Biochemist: The target is a bacterial DUF433 domain-containing protein, with this sequence: MSTERFQPTEHPHVDKILGASGIWQAVIKGTYVRVWALVGCHKRGMDEWEILRGFPTITAAQLCDALSYYNDHKDEIEAFIEKNERAYDGLLNEEQEVKT

The starting binder is a nanobody: EVQLVESGGGTVQPGGSLRLSCEVSGTGFVILRMGWDRQAPGKQRELVATITHTGKTKYADSVKGRFAISRDKDKNTVYLEMNNLKPEDTAVYYCDVKFLGGKDGELGRSWGQGTQVTVSS

Folding the sequences together gives this model.
Amino acid sequence: MSTERFQPTEHPHVDKILGASGIWQAVIKGTYVRVWALVGCHKRGMDEWEILRGFPTITAAQLCDALSYYNDHKDEIEAFIEKNERAYDGLLNEEQEVKT
Amino acid sequence: EVQLVESGGGTVQPGGSLRLSCEVSGTGFVILRMGWDRQAPGKQRELVATITHTGKTKYADSVKGRFAISRDKDKNTVYLEMNNLKPEDTAVYYCDVKFLGGKDGELGRSWGQGTQVTVSS
Repeated sequence: MSTERFQPTEHPHVDKILGASGIWQAVIKGTYVRVWALVGCHKRGMDEWEILRGFPTITAAQLCDALSYYNDHKDEIEAFIEKNERAYDGLLNEEQEVKT
Repeated sequence: EVQLVESGGGTVQPGGSLRLSCEVSGTGFVILRMGWDRQAPGKQRELVATITHTGKTKYADSVKGRFAISRDKDKNTVYLEMNNLKPEDTAVYYCDVKFLGGKDGELGRSWGQGTQVTVSS
């Protein structure tokens, strides 16, 4: 993992990573787990236990810090959630489109 | 990682009922949406029913009022109750799961190998 592509944030468990697309994303420090993914799960009504079971490489403290980061950066994180939901829906449609 | 175990398919007479189930197992993912697709011979695969993590459901027009989708959050299991079955419901039914996976939090999708439902007199 290249350290040159990470920048710290004001949140101790959250870094920014520069992706191949040239866009910085918030991740859990030391991992590639995106803050928007954790926040997306939480907004869908998953509790902490369900989320931690699904992301076993992160801790409860890291999850809490990701949610705190979201509260300080709502527009940023919601934009990523919306973008990724559209991409996911598009992928599903492409898989079903080819049949005739 | 994500493993699906389907059950409940078979052959029934018109007007009959079947209950499909799909148990999703493995670790390192969270399930965003579960559902069922079907594909009849010579036709495109179509969405039959979905249920989100919060319990919101969606149905194809052709099955509304006859099919009911539900889930057991504790077991990551989705069910499809199929009632008043008709010959046009004959198809292979696929469990269809959308998830966020693993160490990288990436969107993913998996479906089962399919189970045959045949409605014939």

How does it sit on the target?

Structural biologist: All the structures and binding outcomes here are computed predictions, not measurements. Numbering runs sequentially along each chain, with no antibody scheme.

In the binder's CDR1, F29 makes a backbone-to-backbone hydrogen bond with target G54, and V30 rests against target C41, M46 and F55. Binder L32 and R33 meet target R44 and L92, respectively. In CDR2, H53 lies against target M46 and hydrogen-bonds to E50. In CDR3, K98 touches target Y88 and L92, L100 covers target W36 and A37, L107 leans on target Y88, and R109 forms a salt bridge with target E95.

Biochemist: The first step changes binder F29, whose backbone bonds to target G54. Tighter or looser binding after F29E?

Structural biologist: Looser, by prediction, so the starting design stays. The variant has no reliable pose. Glutamate could make the same backbone bond, so the aromatic side chain may matter for shaping the loop.

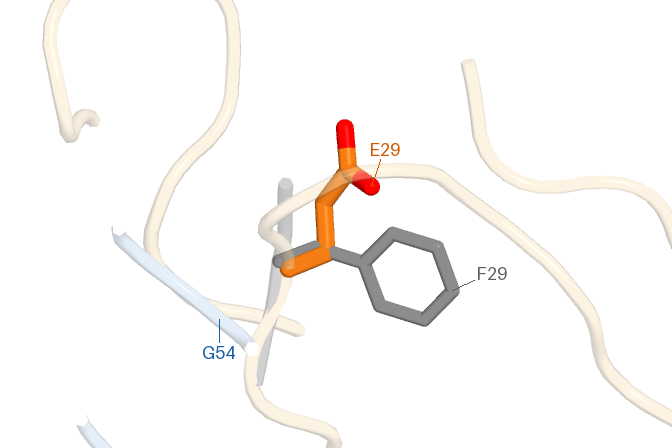
F29E near target G54, overlaid on the earlier pose, with the old side chain gray, the new one orange and the target's residues blue. In every panel, a dashed line is a polar contact in that particular model; only those that persist from model to model count as bonds in the text.

Biochemist: Binder G28 only grazes target R53, G54 and P56. Would G28L be considered an affinity-maturing change?

Structural biologist: No, it erodes predicted affinity, and the binder's placement becomes uncertain. Leucine may be too bulky where the loop runs close to the target.

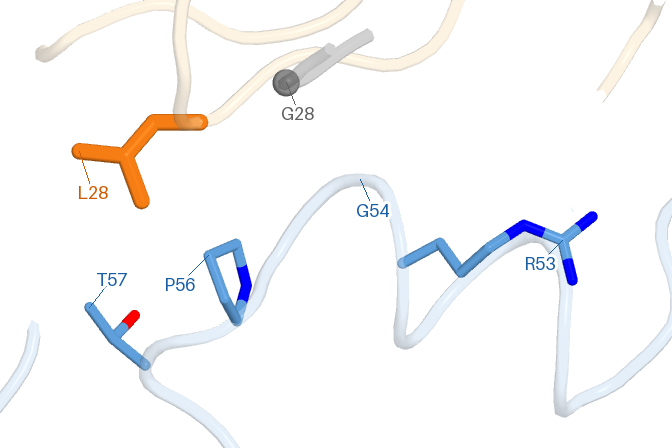
G28L with target R53, G54, P56 and T57.

Biochemist: At that same lightly touching glycine, does G28F give the target a stronger partner than the best design so far?

Structural biologist: No, a weaker one is predicted, again without a dependable pose. An aromatic ring can stack on a proline such as target P56, but there may be no room for one here.

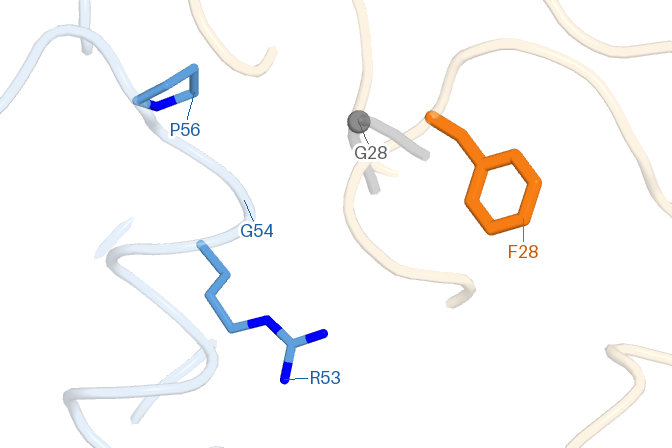
G28F with target R53, G54 and P56.

Biochemist: In CDR3, D104 brushes target Y32 and R34. Tighter or looser after D104Y?

Structural biologist: Neither, really, in the prediction, and the change is not kept. The tyrosine does settle against both target residues. Perhaps that packing only offsets the lost attraction between aspartate and target R34.

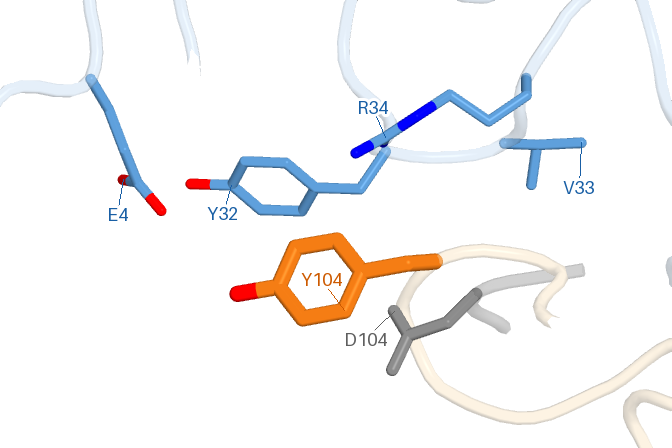
D104Y with target E4, Y32, V33 and R34.

Biochemist: Binder G108 has no consistent contact with the target. Would G108F mature affinity?

Structural biologist: No, modelled affinity stays flat, so glycine remains. The pose shifts, but phenylalanine finds no lasting contact either, which probably explains why its hydrophobic surface adds nothing.

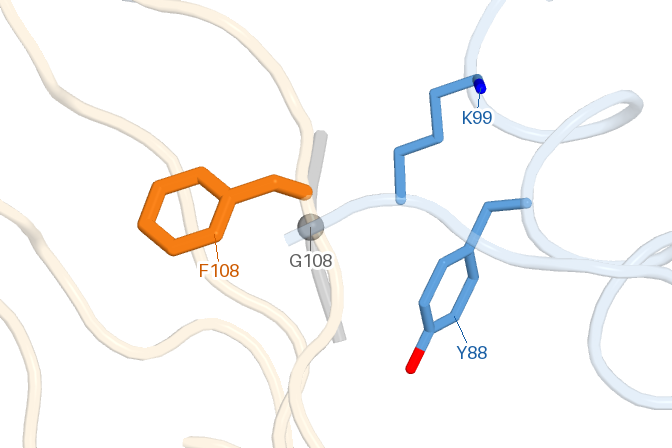
G108F with target Y88 and K99.

Biochemist: Binder H53 lies on target M46 and hydrogen-bonds to E50. Does H53I make a stronger partner?

Structural biologist: No, a weaker one is expected, and no clear pose emerges. Isoleucine could suit a methionine neighbor, but its side chain cannot hydrogen-bond to target E50. Losing that bond, or the flat ring, is the likely cost.

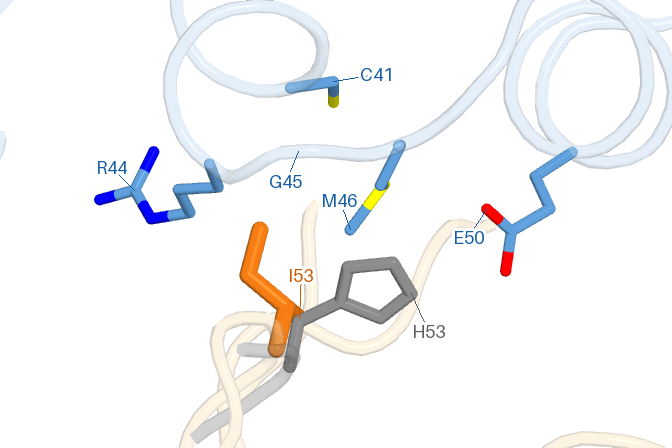
H53I overlaid on the earlier pose, with target C41, R44, M46 and E50.

Biochemist: Binder L100 covers target W36 and A37. Tighter or looser after L100P?

Structural biologist: Looser, as modelled, with no trustworthy placement. Proline has less hydrophobic reach than leucine and restricts the backbone, so it may both uncover that patch and distort CDR3.

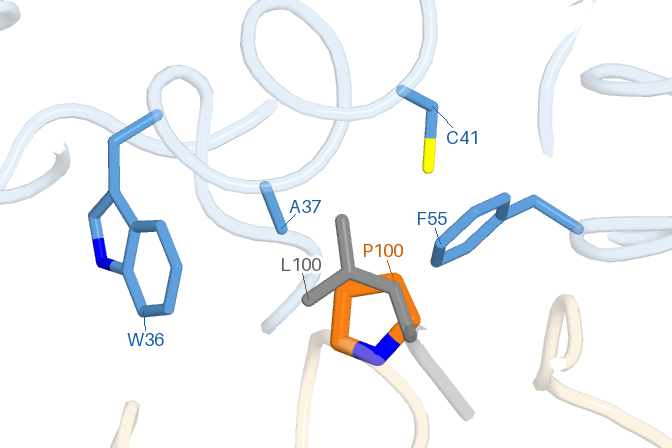
L100P with target W36, A37, C41 and F55.

Biochemist: Back to binder F29 and its backbone bond with target G54. Would F29I count as affinity-maturing?

Structural biologist: No, computed affinity erodes, and the pose is uncertain. Since both isoleucine and glutamate fall short, hydrophobicity alone seems insufficient. The ring's shape may support CDR1, though the target contacts don't show that.

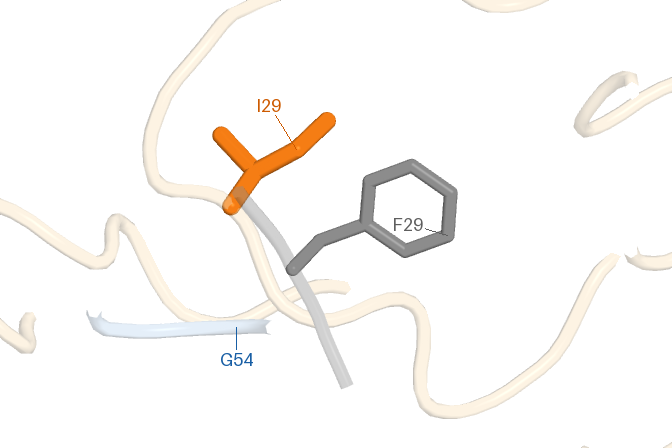
F29I near target G54.

Biochemist: Binder V30 nestles against target C41, M46 and F55. Does V30I give the target a stronger partner?

Structural biologist: No, the prediction is a weaker one, with no settled pose. Isoleucine adds just one methylene group, which suggests that valine already fits this hydrophobic patch closely.

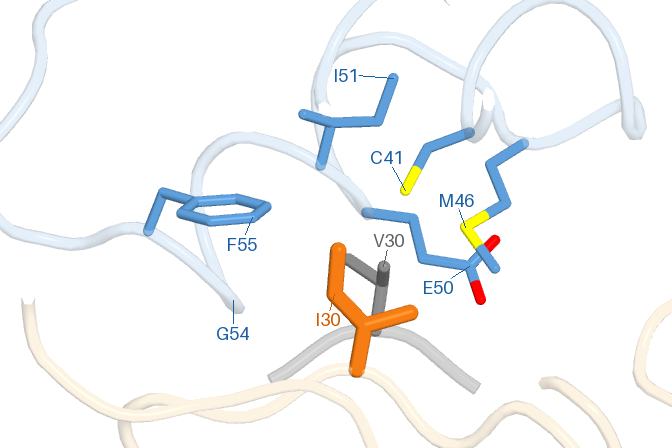
V30I with target C41, M46, E50, I51, G54 and F55.

Biochemist: Binder G28 again, skimming target R53, G54 and P56. Tighter or looser after G28K?

Structural biologist: Predicted binding is looser, so the starting design is still the best design so far. The variant cannot be placed reliably. Target R53 might repel lysine, but bulk is the simpler explanation, since uncharged leucine and phenylalanine also do worse.

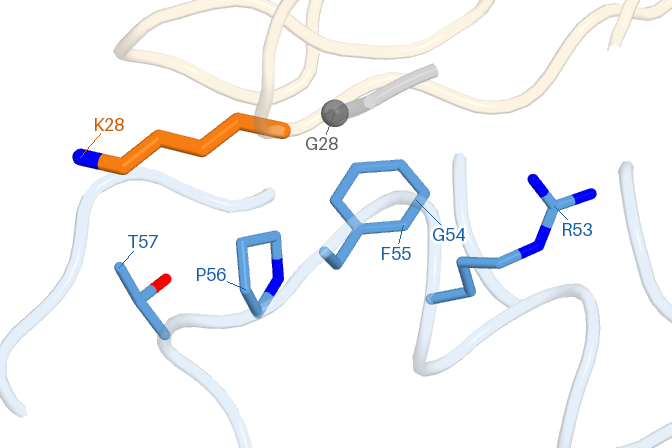
G28K with target R53, G54, F55, P56 and T57.

Biochemist: Binder K98 lies against target Y88 and L92. Would K98T be an affinity-maturing change?

Structural biologist: Yes, it matures predicted affinity, and this becomes the best design so far. Threonine keeps the contact with target Y88 and gives up L92. The pose shifts, and target E95 gains a salt bridge from binder R33 and packing from binder L47. Removing a charge beside hydrophobic residues may help, as may the new seating.

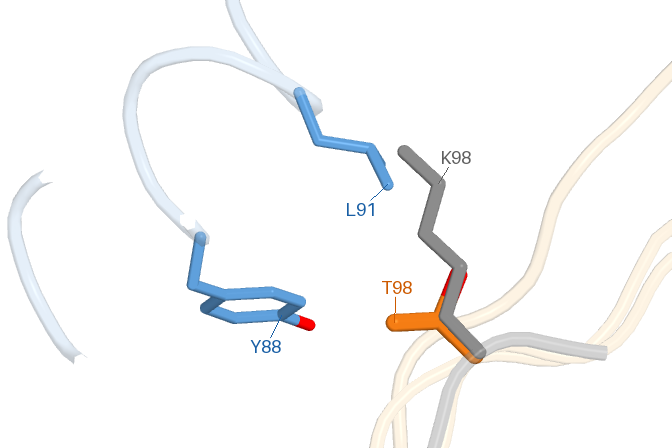
K98T with target Y88 and L91, the earlier binder overlaid on the variant's pose.

Biochemist: With T98 in place, binder G101 makes no regular target contact. Does G101N give a stronger partner than the best design so far?

Structural biologist: Yes, a stronger partner is predicted, and N101 is carried forward with T98. The asparagine only brushes target F55. As the pose shifts, binder V30 gains contact with target G54. Meanwhile binder T27 leaves target P56, binder G28 loses a backbone hydrogen bond with target G54, and binder L47 leaves target E95. These contacts don't readily explain the gain; replacing a flexible glycine might steady CDR3.

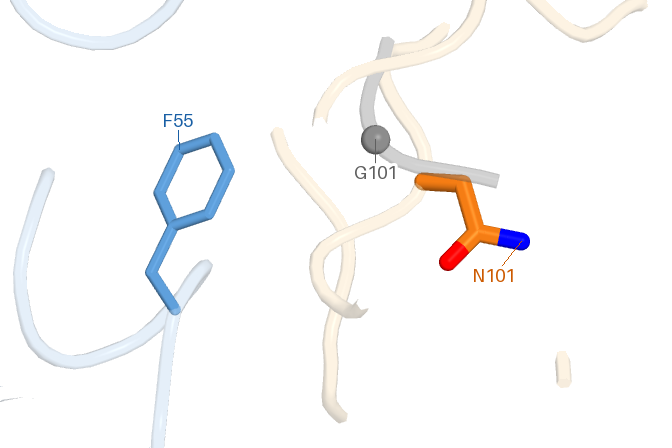
G101N near target F55.

Biochemist: Binder T98 now rests on target Y88. Tighter or looser after T98W?

Structural biologist: Neither, really, as computed, so threonine stays. Tryptophan touches target Y88 and also reaches L91. Since a large and a small residue fare alike, the earlier gain probably owes more to removing lysine than to making room.

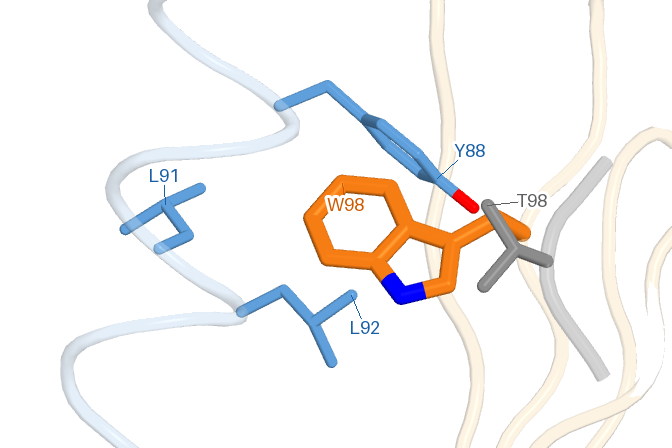
T98W with target Y88, L91 and L92.

Biochemist: Binder G102 makes glancing contact with target V33, G54 and F55. Would G102L mature affinity?

Structural biologist: No, it erodes predicted affinity severely and is dropped. No credible pose remains. The loop may need a backbone conformation that favors glycine, or may pass too near the target to fit leucine.

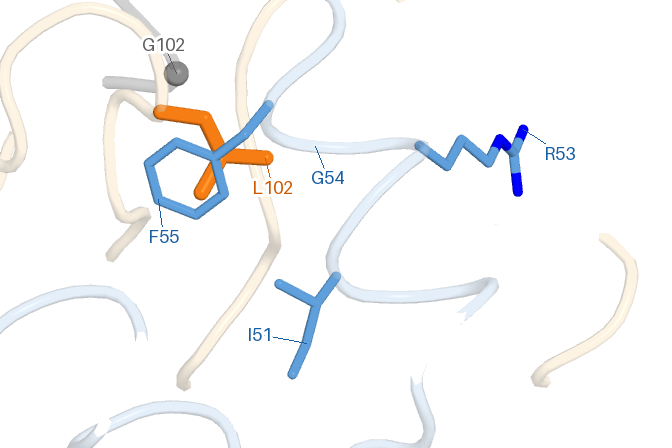
G102L overlaid on the earlier pose, with target I51, R53, G54 and F55.

Biochemist: Binder H53 still touches target M46 and hydrogen-bonds to E50. Does H53Y give the target a stronger partner?

Structural biologist: Yes, a far stronger one by prediction, and Y53 joins T98 and N101 in the best design so far. Tyrosine keeps a hydrogen bond to target E50 while lying against R44, M46 and E50. The pose shifts: binder R33 forms a salt bridge with target D89, binder T54 meets target R44, and binder L100 regains packing against target W36. Binder L32 loses contact with target Y88, and binder R33 with target L92.

Taken with the isoleucine result, this suggests the site suits a ring that can hydrogen-bond, with tyrosine covering more surface than histidine. The rearranged contacts may contribute too.

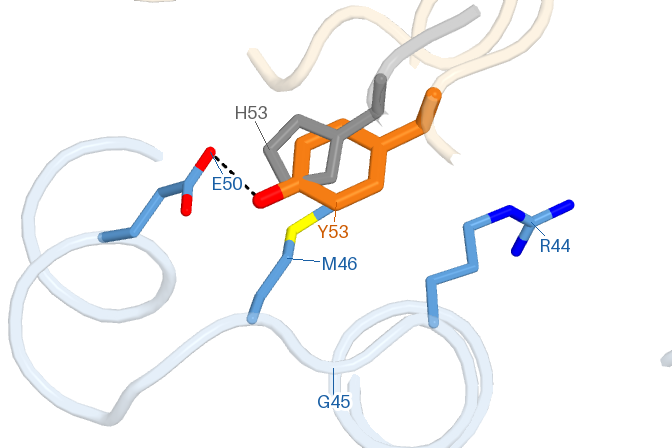
H53Y with target R44, G45, M46 and E50.

Biochemist: In this design, binder G28 lightly touches target R53, G54 and P56. Tighter or looser after G28S?

Structural biologist: Neither, really; predicted binding is about the same, and glycine stays. Serine rests against target P56. That fits a size limit at this position, although the larger residues go into the starting design, so the comparison is imperfect.

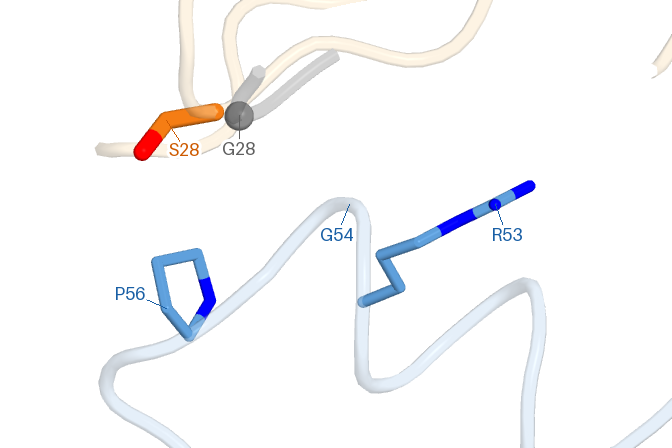
G28S with target R53, G54 and P56.

Biochemist: Which design is best overall?

Structural biologist: The one carrying H53Y, K98T and G101N. It is predicted to bind far better than the start, with a confidently modelled interface. Its sequence is: EVQLVESGGGTVQPGGSLRLSCEVSGTGFVILRMGWDRQAPGKQRELVATITYTGKTKYADSVKGRFAISRDKDKNTVYLEMNNLKPEDTAVYYCDVTFLNGKDGELGRSWGQGTQVTVSS

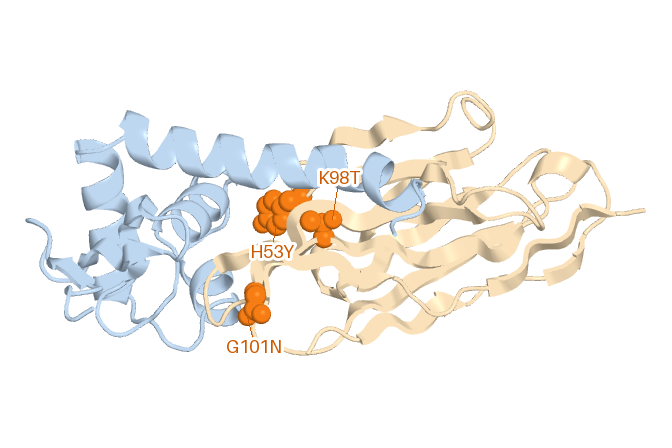
The whole final complex, with the target pale blue, the binder pale orange and the side chains changed by H53Y, K98T and G101N as orange spheres.

Biochemist: What does this target want from a binder?

Structural biologist: The predictions favor a hydrogen-bonding aromatic at binder position 53, with tyrosine spanning target R44, M46 and E50 while binder L32 and T54 also meet R44. In CDR1 they favor valine at 30, against target C41, M46, G54 and F55, and phenylalanine at 29, whose backbone bonds to target G54. In CDR3 they favor an uncharged residue at 98 against target Y88, leucine at 100 over target W36, A37 and F55, and asparagine over glycine at 101.

Other modelled contacts complete the interface, though the steps don't establish their worth. Binder R33 and E106 form salt bridges with target D89 and R34, respectively. Binder D104 touches target Y32 and bonds through its backbone to R34. Binder L107 lies among target W36, N84, E85 and Y88, while binder R109 and W111 meet target L92 and E95.

The predictions argue against bulky side chains at binder 28 and 102, proline at 100, glutamate or isoleucine at 29, and isoleucine at 30 or 53. Extra aromatic surface alone brings no predicted gain at 98, 104 or 108. The larger ring is favored at 53, where it adds packing and preserves the hydrogen bond to target E50.